# Side-chain substitutions in a minibinder for a Pseudomonas CobE/GbiG domain protein

The target, a CobE/GbiG C-terminal domain-containing protein from Pseudomonas: MPLPIPSLLIAGIGCRRGCSAEHLRALLERTLGEHGRSLAELDALASIDGKRDEPGLRQLATLLERPVHFLAPAVLHDYEPRLLSPSAVALRETGCSSVAEAAALALAERLGGGRADLLGAKRSDDRASIALARLLTERELP

The starting minibinder, 63 residues long: SERLRRLRRRIADFGRDFEENYPRFLRTAARQDPSASSPEGRADLREEFAEWARWRLARLIRQ

In silico complex, binder last:
């Protein structure tokens, strides 16, 4: 059997202050389900440095037994041309047009050491946004 | 047994993947954020990669 190509799946998360871990988990499960994926397939969570002290994000990572990584706004800004759902509101509030999409891409590329892509546009509600990124295979690379 | 041989092979393959992927991780992280090249930044990056790799190994063993 050939060596399995690592199936890297990253969830990028943007959230309002005080968003609960339960809310984030429900949105994450819904987002994964829309793409035929489960929590078991998730490798890590990603967000922006300003969310480093959000208890809900930390609690979610603990509940899922997955790491959470926080990325600098400057790192995420470089991903602006690759976003599917940029938002002027998000830009005003965070300095990034879509924390969810940019963080997912940036962490997937960092951990995977290659090119990543979004599974689709972020899913948002009144408290949070979640996007999923996967590492492209060699066959998928330009 | 055959199950044990397959598990040993998968663990060995994980070790090779880890060793091959870590230099790529460091290069990508440095491109994303040049300030992470300090000794403190590199220590943080090593822990970031190791934490993720530990979880992936645990998942492999449970399969």
């Amino acid at each position: 059997m050939p060596l399995p190509i690592p199936s890297l799946l990253i969830a990028g998360i943007g959230c309002r202050r005080g968003c609960s871990a339960e809310h984030l988990r429900a949105l994450l499960e819904r987002t994964l389900g829309e793409h035929g994926r489960s929590l078991a397939e998730l490798d890590a969570l990603a967000s922006i440095d300003g969310k480093r002290d959000e208890p809900g994000l930390r609690q979610l990572a603990t509940l899922l037994e997955r790491p959470v990584h926080f990325l600098a706004p400057a790192v995420l800004h470089d991903y602006e041309p690759r976003l599917l759902s940029p938002s002027a509101v998000a830009l005003r509030e965070t300095g990034c047009s879509s924390v969810a999409e940019a963080a997912a891409l940036a962490l997937a590329e960092r951990l995977g050491g290659g090119r990543a892509d979004l599974l689709g546009a972020k899913r948002s509600d009144d408290r949070a946004s979640i996007a999923l990124a996967r590492l492209l295979t060699e066959r998928e690379l330009p | 047994s055959e199950r044990l041989r397959r598990l040993r092979r998968r663990i060995a393959d994980f070790g090779r993947d880890f060793e091959e992927n870590y230099p790529r991780f460091l290069r990508t992280a440095a491109r994303q954020d040049p300030s992470a090249s300090s000794p403190e930044g590199r220590a943080d990056l090593r822990e970031e990669f190791a934490e993720w790799a530990r979880w992936r190994l645990a998942r492999l063993i449970r399969q």

The binder lays two helices against the target. Helix 1 meets the target's Val75, Tyr79 and the stretch from Ala106 to Gly113. Helix 2 reaches the target's Leu8, Asp43, Glu65 to His69, Arg110 and Leu111. All structures and binding outcomes here are computed, not measured. Each round is compared with the working design, the best so far.

## Round 1: Q32Y

The binder's Gln32, in helix 1, rests on the target's Val75 and hydrogen-bonds to Tyr79, Arg110 and the Ala106 backbone. What is the verdict on tyrosine here?

It is predicted to be very detrimental, with no reliable pose. A bulky ring probably cannot reproduce the amide's bonds.

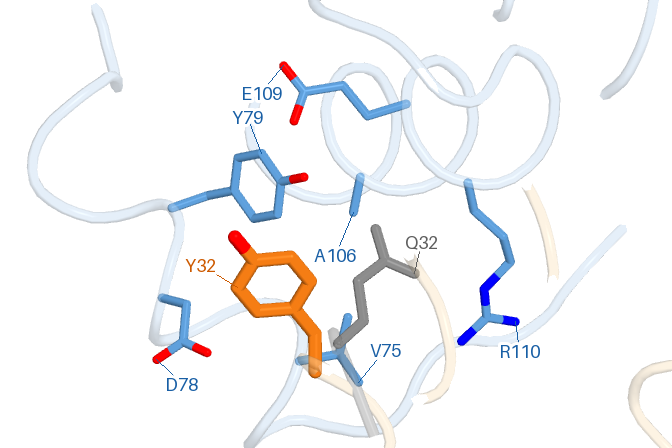
Q32Y near the target's Tyr79 and Arg110, with the old side chain gray, the new one orange and target residues blue. Throughout, dashed lines are the polar contacts of just the one model drawn; the text follows the consensus of the predictions, so the two can differ.

## Round 2: Q32R

Does the binder hold the target better with arginine replacing that same hydrogen-bonding Gln32?

No, predicted binding is far worse, and the placement is uncertain. Arginine is longer and would bring positive charge beside the target's Arg110.

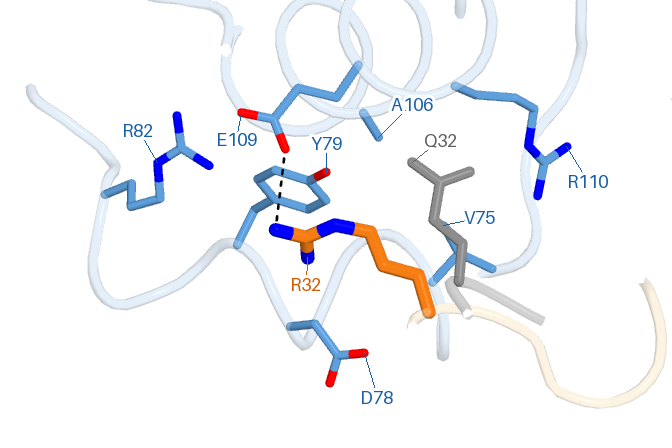
Q32R beside the target's Val75, Tyr79 and Arg110.

## Round 3: R59P

The binder's Arg59, in helix 2, forms a salt bridge with the target's Asp43 but lies near the like-charged Arg66. True or false: R59P strengthens binding.

False; modelled binding is much weaker, without a dependable pose. Proline forfeits the bridge and likely distorts the helix.

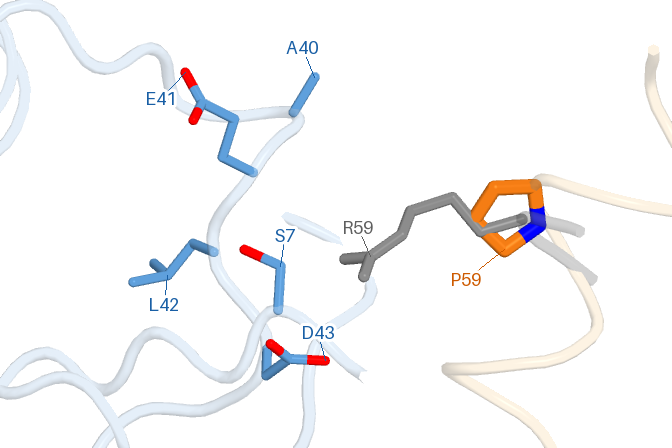
R59P overlaid on the earlier pose, near the target's Ala40 and Asp43.

## Round 4: T28V

The binder's Thr28, in helix 1, packs against the target's Glu109 and Arg110. Does binding go down after T28V?

No, it is predicted to go up. Valine keeps both contacts and adds the target's Gly113, though the binder's Asp33 leaves Val75. Swapping hydroxyl for methyl plausibly suits a position that works by packing. T28V joins the working design.

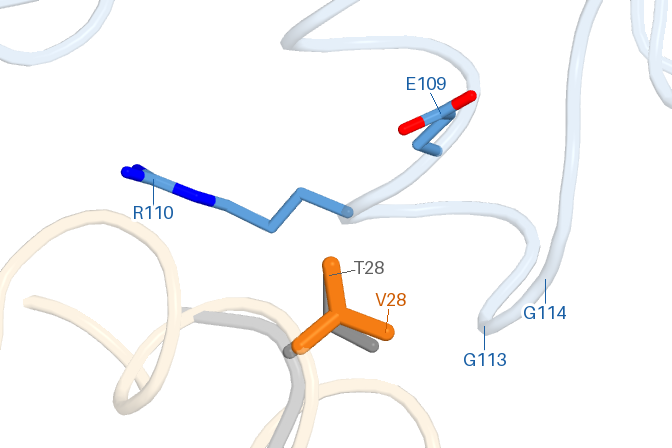
T28V with the target's Glu109, Arg110 and Gly113.

## Round 5: R24M and F49H

The binder's Arg24, in helix 1, lies against the target's Pro4 and Gly113, while its Phe49, in helix 2, grazes Leu111. If we introduce both substitutions, does binding drop?

Yes, the prediction drops sharply and gives no trustworthy pose. Either the lost charge or the more polar ring could be responsible.

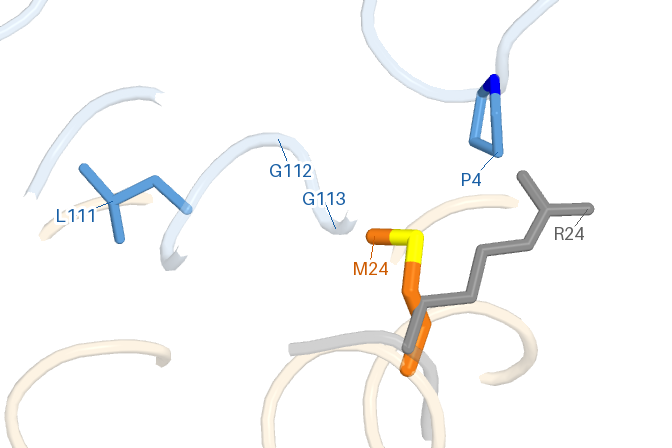
R24M overlaid on the earlier pose, near the target's Pro4 and Gly113.

## Round 6: F25H

The binder's Phe25, in helix 1, packs against the target's Arg110 and Leu111. Where does F25H stand relative to the working design?

Far behind in predicted binding, with no settled pose. Smaller, polar histidine probably covers this greasy patch poorly.

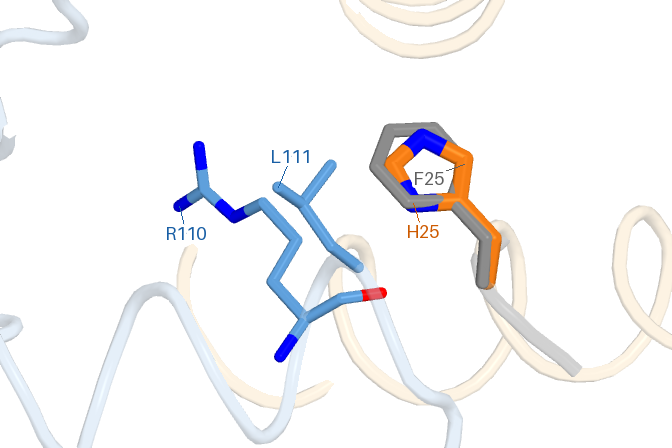
F25H beside the target's Arg110 and Leu111.

## Round 7: A29S

The binder's Ala29, in helix 1, sits against the target's Arg110. What is the verdict on serine?

Detrimental, by prediction. Serine only brushes Arg110, although the binder's Arg56 gains packing against the target's Asp43. A plain methyl group seems to fit better than a hydroxyl-bearing side chain.

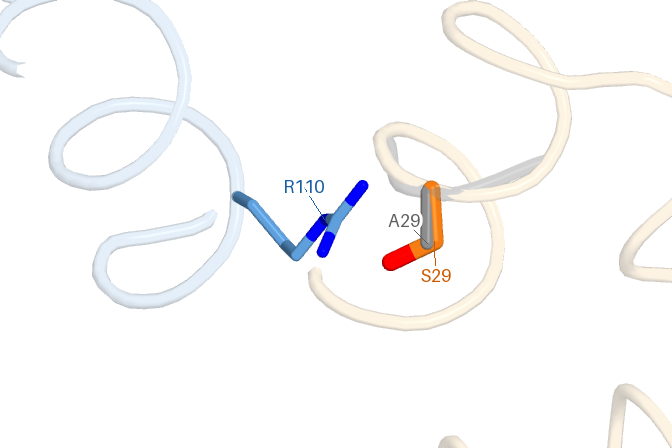
A29S next to the target's Arg110.

## Round 8: E48L

The binder's Glu48, in helix 2, touches the target's His69 and forms a salt bridge with Arg110. Is binding better with E48L?

No, it is computed to be far worse, and no clear pose emerges. Leucine offers those polar neighbours nothing to hydrogen-bond with, a likely cost.

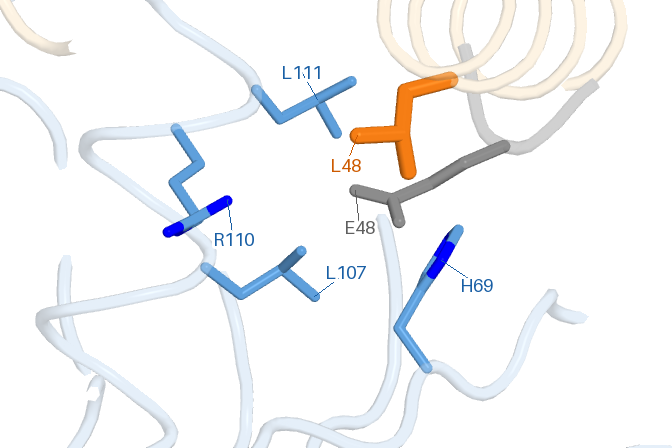
E48L near the target's His69 and Arg110.

## Round 9: R56E

The binder's Arg56, in helix 2, bonds to the target's Pro6 backbone and forms a salt bridge with Asp43. True or false: R56E strengthens binding.

False; predicted binding weakens. Glutamate finds a bridge to the target's Arg66 but sits near the negative Asp43, and the binder's Asn21 loses its packing on Pro4. Repulsion and lost contacts apparently outweigh the new pairing.

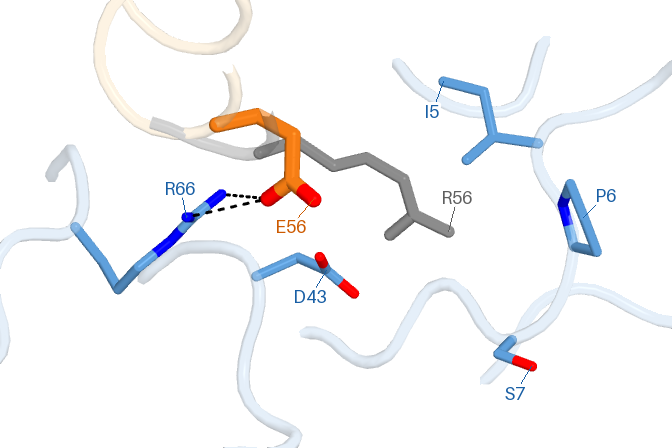
R56E with the target's Pro6, Asp43 and Arg66.

## Round 10: A29T and E48H

The binder's Ala29 and Glu48 both contact the target's Arg110, and Glu48 also meets His69. Does binding go down after these substitutions?

Yes, steeply in the model, which cannot place the binder firmly. Both may disturb the fit around Arg110, but their effects cannot be separated.

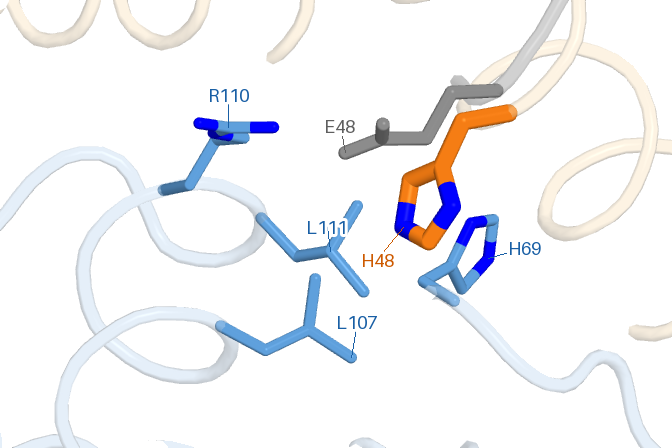
E48H overlaid on the earlier pose, near the target's His69 and Arg110.

## Round 11: N21Y and R59Y

The binder's Asn21, in helix 1, touches the target's Pro4 and Ile5 and bonds to the Leu111 backbone. Its Arg59 pairs with the target's Asp43 and leans on Arg66. If both become tyrosine, does binding drop?

Yes, it is expected to fall greatly, and the pose is unresolved. Either ring could displace a useful polar contact.

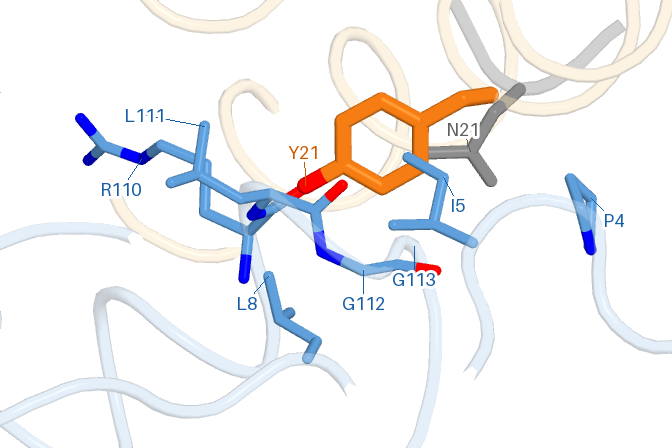
N21Y overlaid on the earlier pose, near the target's Pro4, Ile5 and Leu111.

## Round 12: Q32F and W52R

The binder's Gln32 bonds to the target's Tyr79, Ala106 and Arg110. Its Trp52, in helix 2, covers the target's Ile5, Leu8, Pro67 and Leu111. Where does this variant stand?

Far behind the working design, by prediction, and lacking a reliable pose. Losing the amide and putting charge on a hydrophobic patch are both plausible causes.

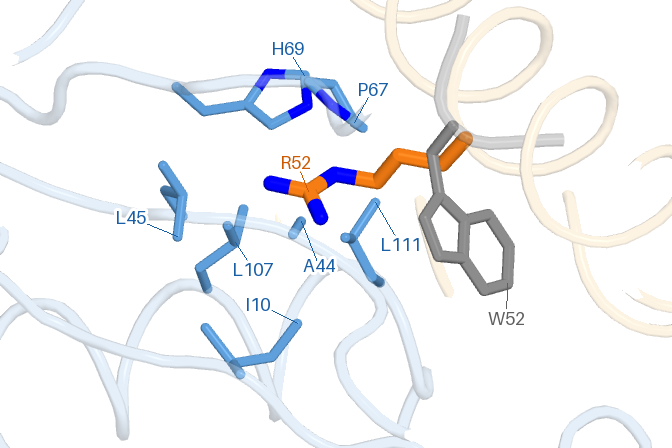
W52R overlaid on the earlier pose, near the target's Pro67 and Leu111.

## Round 13: F25I

The binder's Phe25 lies on the target's Arg110 and Leu111. What is the verdict on isoleucine?

Strongly detrimental in the prediction. Isoleucine touches the target's Gly113 instead, and the binder's Val28 and Ala29 both leave Arg110. New helix 2 contacts with the target's Ile5, His69 and Glu65 backbone do not compensate. Taken with F25H, this suggests a need for a large nonpolar ring.

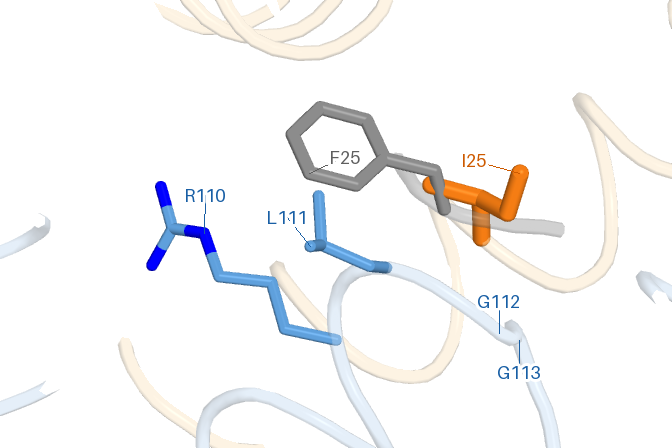
F25I with the target's Arg110, Leu111 and Gly113.

## Round 14: Q32H and R59Y

The binder's Gln32 holds its hydrogen bonds around the target's Tyr79, while its Arg59 contacts Asp43 and Arg66. Is binding better with histidine and tyrosine, respectively?

No, modelled binding is much worse, with the placement in doubt. Earlier results at position 32 make histidine a suspect, but neither substitution is tested alone.

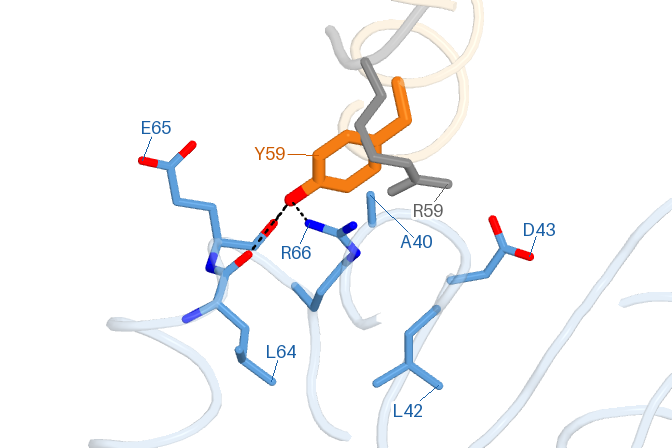
R59Y near the target's Asp43 and Arg66.

## Round 15: E48R

The binder's Glu48 pairs with the target's Arg110, beside His69. True or false: E48R strengthens binding.

False; computed binding is far weaker, and no convincing pose appears. The charge reversal probably turns attraction to Arg110 into repulsion.

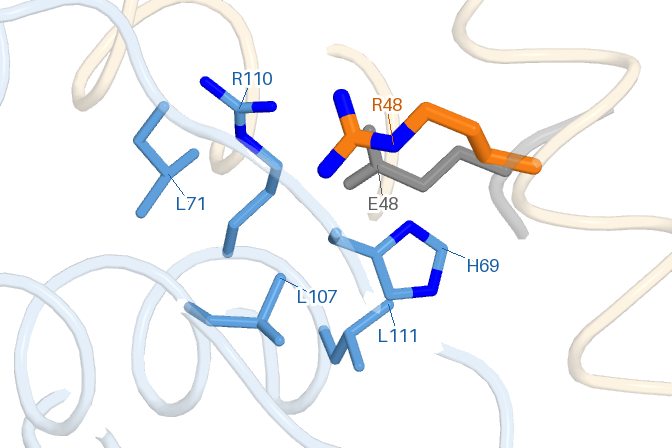
E48R overlaid on the earlier pose, near the target's His69 and Arg110.

## Round 16: E48Q

Does binding go down when the same Glu48, between the target's His69 and Arg110, becomes glutamine?

No, predicted binding goes up. Glutamine hydrogen-bonds to both and still packs on His69. The binder's Arg56 gains packing on the target's Asp43, while its Asn21 slips off Pro4. Given the leucine, histidine and arginine variants, shape and hydrogen bonding seem to matter more here than negative charge. E48Q joins the working design.

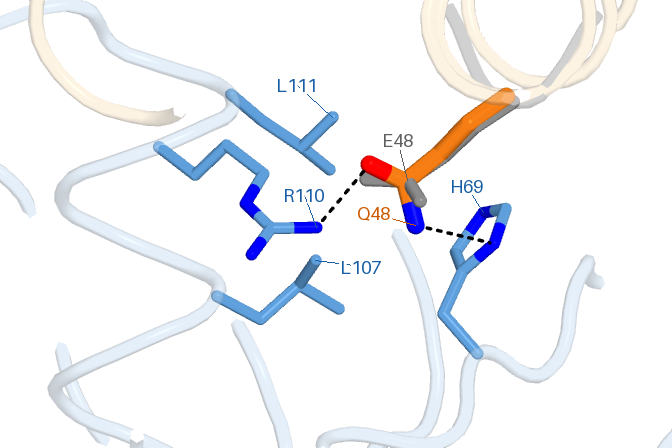
E48Q with the target's His69 and Arg110.

## Round 17: A36F and L45M

The binder's Ala36, in the loop, has no lasting target contact, and its Leu45, in helix 2, packs against the target's Arg110. If we introduce both substitutions, does binding drop?

Yes, heavily in the prediction, leaving no secure pose. The contacts do not reveal which is responsible or why.

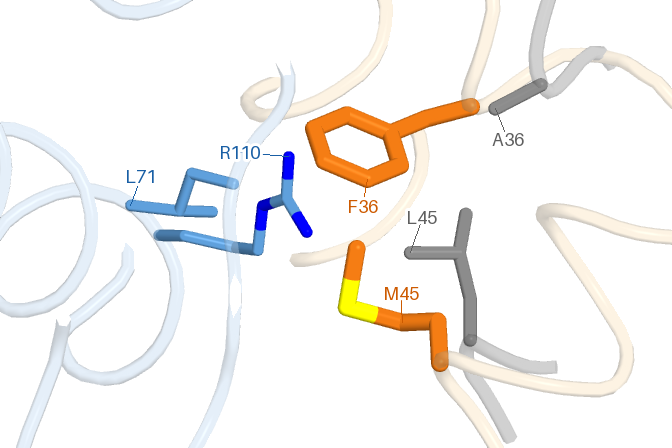
L45M and A36F overlaid on the earlier pose, with the target's Leu71 and Arg110.

## Round 18: D17S and W52F

The binder's Asp17, in helix 1, touches the target's Pro4. Its Trp52 packs on the target's Ile5, Leu8, Asp43 and Leu111 and hydrogen-bonds to Asp43. Where does this variant stand?

Ahead of the working design in predicted binding. Serine bonds to the Pro4 backbone. Phenylalanine keeps the packing without the hydrogen bond, and the binder's Arg56 stops packing on Asp43. The new bond or the smaller ring may help, but neither is isolated. Both substitutions are kept.

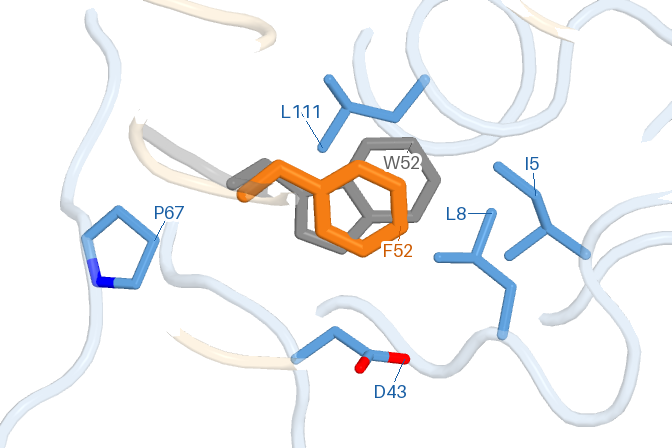
W52F with the target's Ile5, Leu8, Asp43 and Leu111.

## The resulting design

The best design carries D17S, T28V, E48Q and W52F: SERLRRLRRRIADFGRSFEENYPRFLRVAARQDPSASSPEGRADLREQFAEFARWRLARLIRQ

It is predicted to bind far better than the start, with a confidently modelled interface.

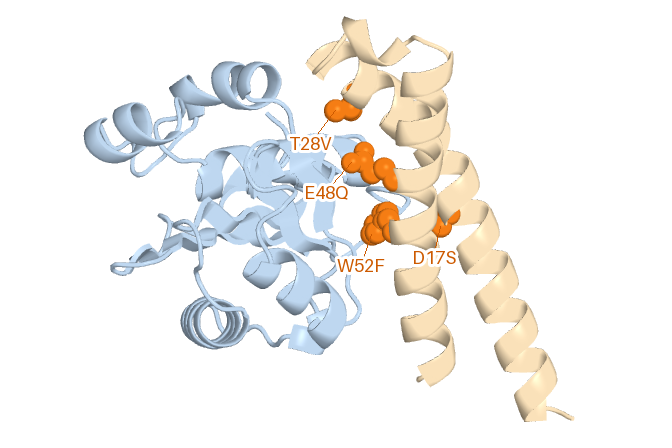
The whole complex, with the target pale blue, the binder pale orange and side chains that differ from the start as orange spheres.

## What this target wants

The predictions favor a close fit around the target's Arg110. On the binder, that means phenylalanine at 25, small nonpolar valine and alanine at 28 and 29, and hydrogen-bonding glutamines at 32 and 48.

They also favor covering the target's Ile5, Leu8 and Leu111 with an aromatic ring at binder position 52, and keeping the binder's Arg56 opposite the target's Asp43. The binder's Ser17, Asn21 and Arg59 bond to target backbone in the final model, though the evidence for each is less direct.

On the binder, the predictions argue against bulkier residues at 32, smaller ones at 25, a hydroxyl at 29, leucine or positive charge at 48, negative charge at 56 and proline at 59.